Side-chain preferences of a minibinder against aspartate kinase

The starting design is a 93-residue minibinder that lies across a helix and a neighbouring strand of an aspartate kinase from Oscillospiraceae. All structures and changes in binding described here come from computational prediction, not from experiment.

Target sequence: MLGVSSVSVIEDQMVLTFSDVQSGSDFVQVVFGQMAESAVNVDMISLIPDQSASYSLALTTSNQYYPQLMQLLGSLRGQFPQVKFGISDGYAKVIAAGEEMKSQPGVAAAVITAVRQSGVDIQMITTSETDISLLVQSVHADTVKSALEG

Starting binder sequence: SKEERAEAELSALLEKAGKILYKQQQILKRAEKEAKEKDRKEFLKLEKELLKVFDEINKVMDDNAEQYKDFTLFFRDIFPRLYRKRFDRIWNN

The predicted pose of the binder on its target:
Amino acid sequence: MLGVSSVSVIEDQMVLTFSDVQSGSDFVQVVFGQMAESAVNVDMISLIPDQSASYSLALTTSNQYYPQLMQLLGSLRGQFPQVKFGISDGYAKVIAAGEEMKSQPGVAAAVITAVRQSGVDIQMITTSETDISLLVQSVHADTVKSALEG
Amino acid sequence: SKEERAEAELSALLEKAGKILYKQQQILKRAEKEAKEKDRKEFLKLEKELLKVFDEINKVMDDNAEQYKDFTLFFRDIFPRLYRKRFDRIWNN
Repeated sequence: MLGVSSVSVIEDQMVLTFSDVQSGSDFVQVVFGQMAESAVNVDMISLIPDQSASYSLALTTSNQYYPQLMQLLGSLRGQFPQVKFGISDGYAKVIAAGEEMKSQPGVAAAVITAVRQSGVDIQMITTSETDISLLVQSVHADTVKSALEG
Repeated sequence: SKEERAEAELSALLEKAGKILYKQQQILKRAEKEAKEKDRKEFLKLEKELLKVFDEINKVMDDNAEQYKDFTLFFRDIFPRLYRKRFDRIWNN
């Protein structure tokens, strides 16, 4: 794919989702503080304001931290019973990288189009000047890699 | 309230499950260096305990279905067998 010189796959990713988080609460500070105390490496982060005074937080990490995440969820349930929690595994992160992306507009659109035309849903996406990272279900990771390499 | 008691029970069960999973992970880490029958037996004992904790989690959620209607079924389907592939590589190969 034009602008993409390499495609890699990081397996065994999990997604934590939190919704109905009240704005002004210390929820984000508590979550990331406890993750730091447990040495959990957080990868992708998405924080999206909801309508009125709430927001949603999504984050990804390796499933090697599953025991720490389970204990964290138990603790957070007691502190923030109004927050809706979700945990999902079975994801992979597909990274399309290339130095030429800096000078070629439309690479992100081409990447997203190729993945969608393969029939694969994108759960999360992040971009930098030289890479685009996509979170997809693990069963689809090889399909996505092939579509982006072609 | 009923809702508060259910939440407290669920919170405690989730923490208990996490501790069991942590113990299983530590067993696997040392067994990957040197597999021992004592560690194999301890892992399987913890797996039985973990299955019971998940049964209790499911019961709390089922007994309080309206409160927990938005929780994913993910907790119900995958937690008991998280480490089975690593276990099999160590002791069944």

The binder's first helix follows the target surface from Q64 to P81, while a short strand and its flanking loops meet target Y66, M70 and the stretch from K84 to D89. Salt bridges join binder E7 to target R77 and binder D70 to target K84. Below, residues belong to the binder unless marked as the target's.

The first variant, G18A/F71W, alters a glycine that grazes target P67, M70 and Q71 and a loop phenylalanine that brushes target R77 and F85. It ranks lower than the start. The model cannot place it reliably, so crowding by the larger side chains is only a conjecture.

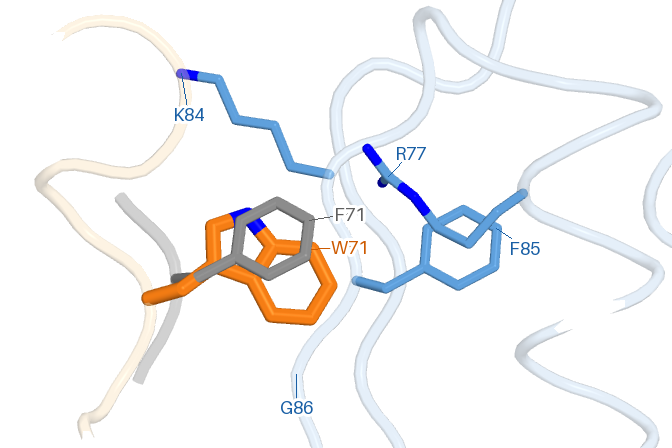
F71W overlaid on the earlier pose near target R77 and F85, with the old side chain gray, the new one orange and the target's residues blue. The close-ups each come from a single predicted structure, whose polar contacts are dashed; some don't hold up in repeat predictions, and the text doesn't count them.

F79L, also made from the start, changes a loop residue resting on target Y66 and M70. The modelled interaction gets stronger, and this variant becomes the current lead. Leucine keeps both partners and perhaps fits between them more easily than a rigid ring.

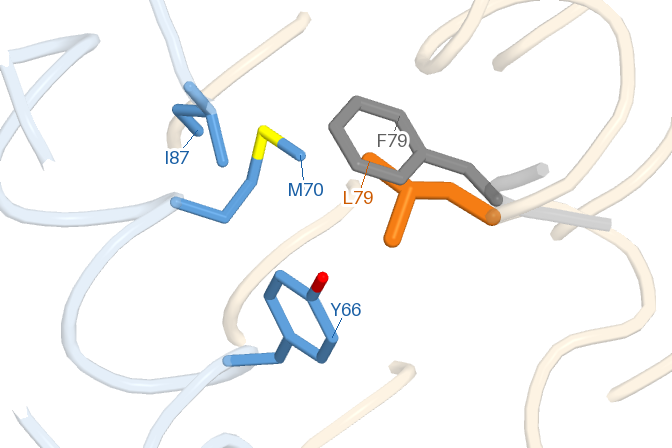
F79L beside target Y66, M70 and I87.

In the first helix, E15I replaces a glutamate that contacts target Q71 and G74 and hydrogen-bonds to the backbone of target S75. It ranks far higher and is carried forward. Isoleucine retains only the contact with target G74, suggesting that this flat patch of helix prefers a nonpolar cover to a charge.

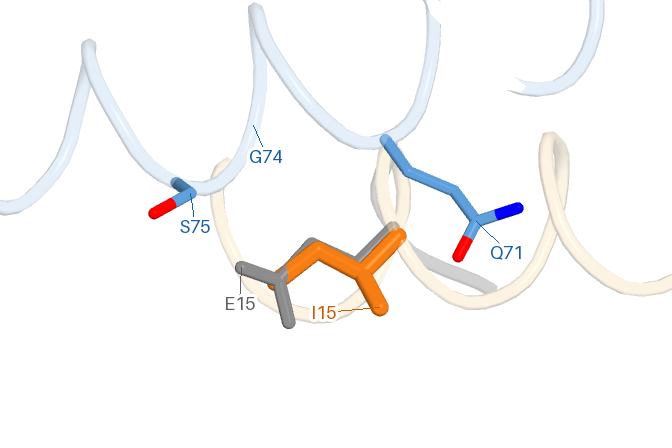
E15I against target Q71, G74 and S75.

E7W/T72H changes the glutamate that pairs with target R77 and touches target P81, along with a strand threonine skimming target I87. The pair is predicted to be very harmful. Tryptophan keeps both neighbours but forfeits the salt bridge, a plausible cost, although histidine, which finds no stable partner, may share the blame.

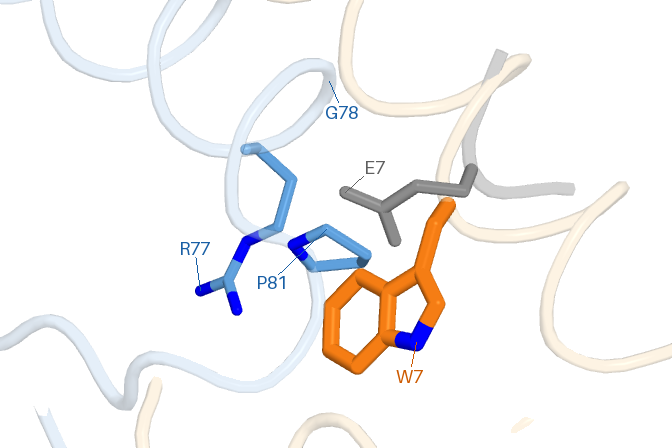
E7W near target R77, G78 and P81.

E56K/F75P combines a charge reversal in the second helix, out of contact with the target, and the replacement of a loop ring lying on target M70 and I87. By the model, binding becomes much more likely, and both mutations are kept. K56 makes no lasting contact and P75 only grazes target D89, but S11 now reaches target R77, and L14 meets target L73 and F85. Proline may reshape the loop and let the first helix settle, though neither mutation is tested alone.

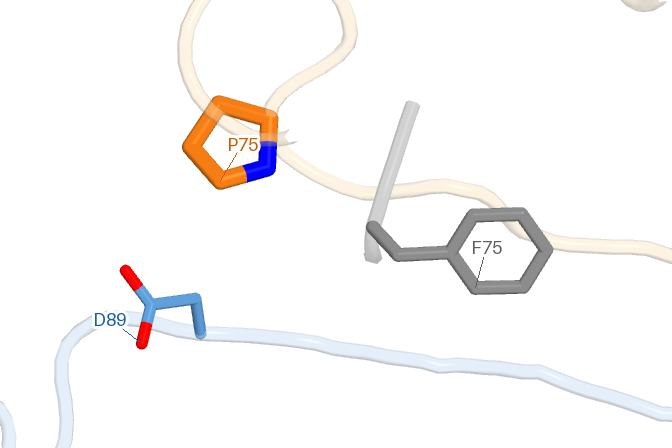
F75P near target D89, with the old binder overlaid on the new pose.

G18T/T72K revisits the glycine facing target P67, M70 and Q71, and the threonine, whose backbone now hydrogen-bonds to target F85 and I87. This variant ranks below the current lead. K72 preserves those bonds, while T18 presses on target M70 and Q71, and S11 loses its hydrogen bond to target G74. Added bulk at position 18 may be displacing the helix.

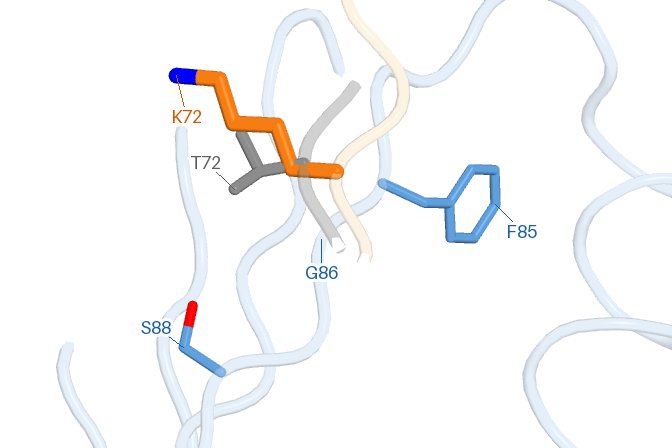
T72K alongside target F85, G86 and S88.

I78L moves a methyl branch in a loop residue that lightly touches target D89. The modelled interaction weakens. Leucine has no persistent contact, and L14 leaves target L73 and F85 for target M70, but the local contacts do not explain the decline.

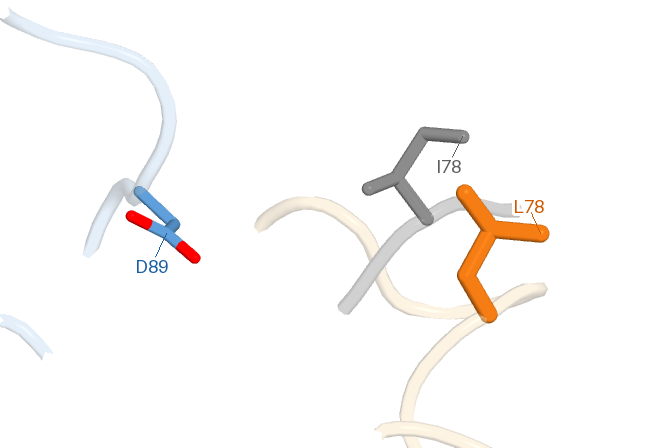
I78L near target D89.

F71E/F74V removes two rings, the first lying against target R77, K84 and F85, the second against target S88, with backbone bonds to target I87 and D89. The change is predicted to be harmless but no help, and it is not kept. E71 forms a salt bridge with target R77 and a hydrogen bond to the backbone of target F85, while V74 merely brushes target Y66 and M70. Gains and losses may cancel.

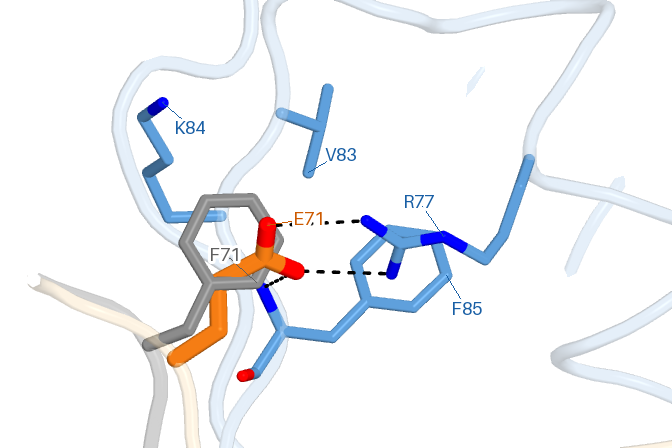
F71E among target R77, K84 and F85.

G18Y/L73F puts rings at the glycine close to target P67, M70 and Q71 and at a strand leucine resting on target I87. It ranks far lower. No dependable pose emerges, but a clash from tyrosine would fit the other replacements of G18, each likewise accompanied by a second mutation.

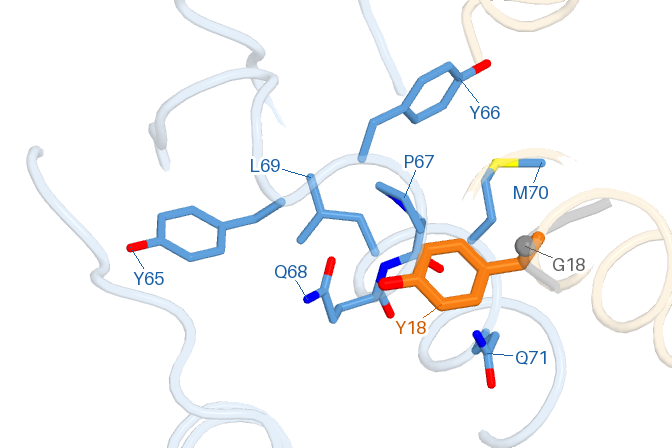
G18Y overlaid on the earlier pose near target P67, M70 and Q71.

F74Y/L79F alters the strand residue bonded to target I87 and D89, and the leucine that contacts target Y66. The modelled interaction gets much weaker. Both positions keep their backbone bonds and F79 spreads onto target I87, S88 and D89, yet S11 and L14 lose contacts. Given the earlier result for F79L, the restored ring probably contributes.

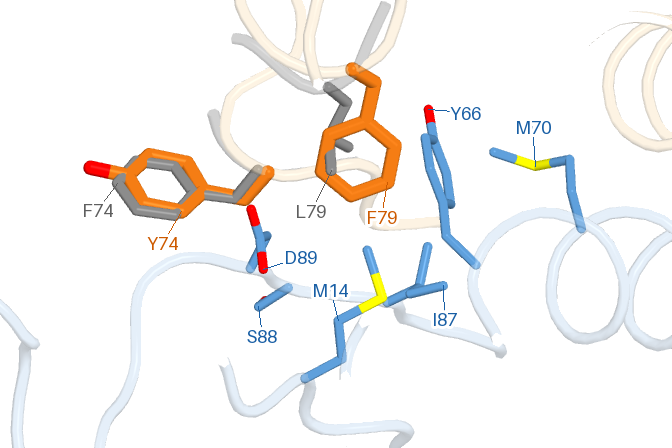
L79F and F74Y with target Y66, I87, S88 and D89.

I15F enlarges the side chain covering target G74. The model finds this variant less likely to bind. The ring additionally reaches target Q71 and S75, but the backbone of L79 loses its hydrogen bond to target Y66. A compact nonpolar group seems to seat the binder better.

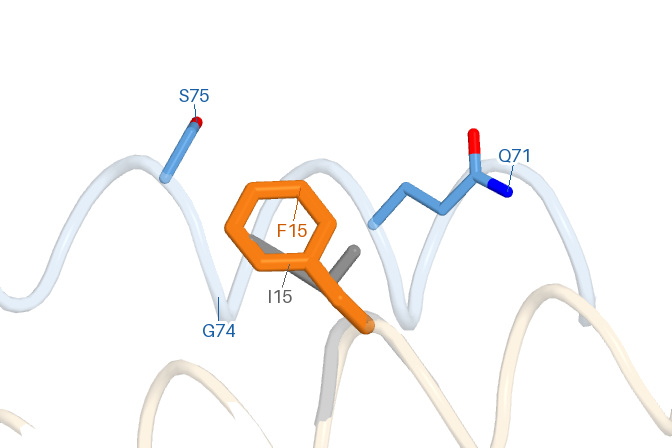
I15F against target Q71, G74 and S75.

D70A trims the loop aspartate paired with target K84. It is predicted to be harmful. Alanine scarcely reaches target K84 and F85, so the missing salt bridge is the likely cause.

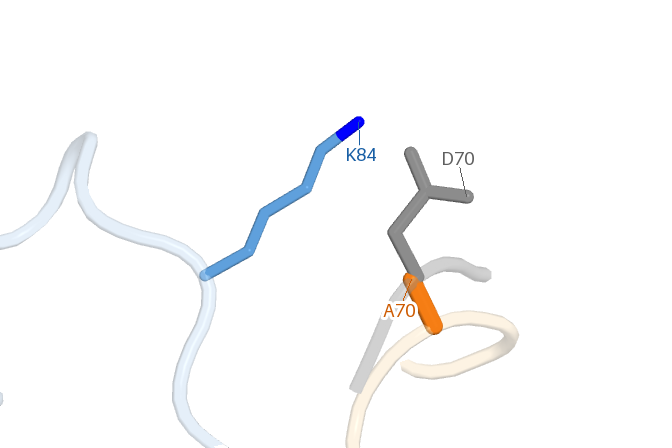
D70A beside target K84.

S11L replaces a serine that touches target R77 and hydrogen-bonds to the backbone of target G74. The variant falls far below the current lead. Leucine lies on target G74 without that bond, and I15 loses its own contact there, suggesting that a small polar group lets the helices approach closely.

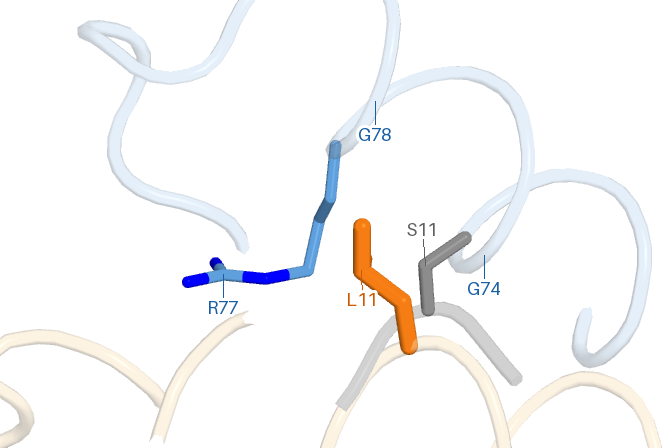
S11L near target G74, R77 and G78.

F54L/T72R changes a second-helix ring touching target M70 and the threonine bonded to target F85 and I87. The ranking is essentially unchanged, and the current lead stays. L54 loses touch with the target and F74 loses its backbone bonds, at no evident net cost. R72 keeps the threonine's bonds, presumably because they involve only the main chain.

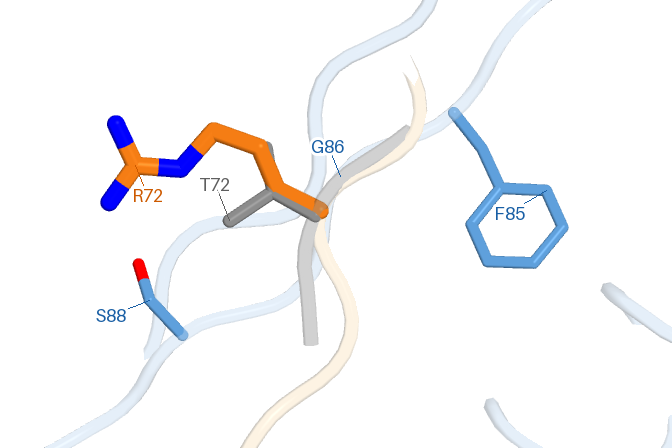
T72R alongside target F85, G86 and S88.

E7D shortens the acidic side chain paired with target R77. The modelled interaction strengthens, and the mutation joins the current lead. The salt bridge survives, and P75 settles against target D89. Aspartate may hold the charge in place with less flexibility to lose.

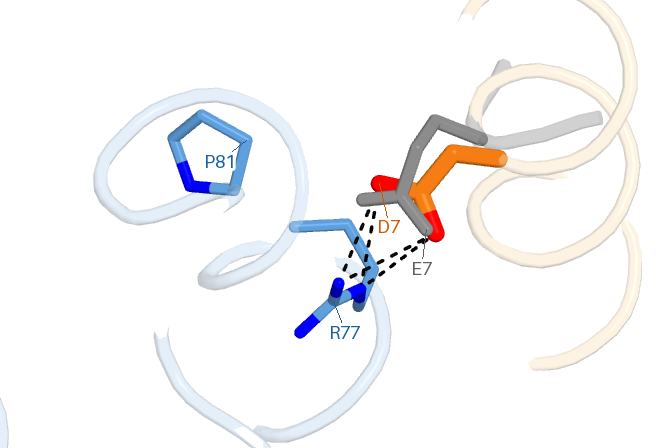
E7D near target R77 and P81.

L73E puts a charge in place of the strand leucine on target I87. It ranks lower. Glutamate finds no stable contact, and both T72 and F74 lose backbone bonds to target I87, suggesting that nonpolar packing here supports the strand pairing.

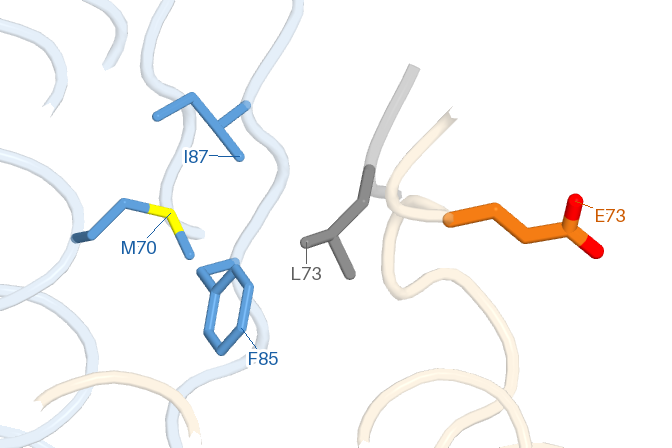
L73E near target M70, F85 and I87.

The best design overall is E7D/E15I/E56K/F75P/F79L, which ranks far higher than the start.

Final binder sequence: SKEERADAELSALLIKAGKILYKQQQILKRAEKEAKEKDRKEFLKLEKELLKVFDKINKVMDDNAEQYKDFTLFPRDILPRLYRKRFDRIWNN

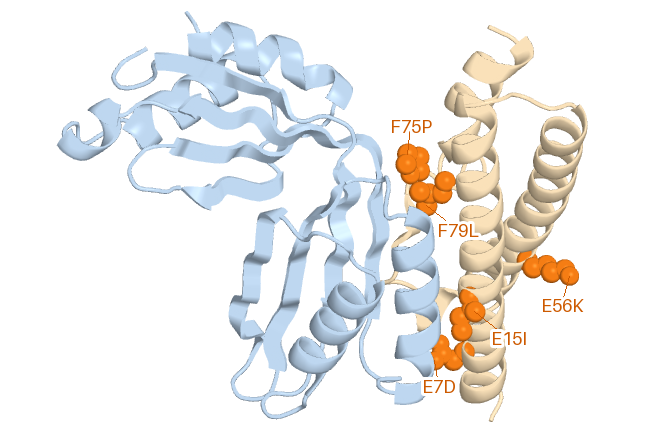
The final complex, with the target pale blue, the binder pale orange and side chains that differ from the start as orange spheres.

The predictions favor a binder that fits closely against the target helix and pairs its backbone with target F85, I87 and D89. Along the first helix, they favor aspartate at position 7 for target R77, a small hydrogen-bonding serine at 11 and a compact nonpolar isoleucine at 15 for target G74, and probably glycine at 18, with L14 resting on target L73 and F85. Around the strand, they favor an acid at 70 for target K84, leucine at 73 for target I87, leucine at 79 for target Y66, and P75 together with K56. They argue against bulk at 11 and probably 18, aromatic rings at 15 or 79, glutamate at 15 or 73, and giving up either salt bridge.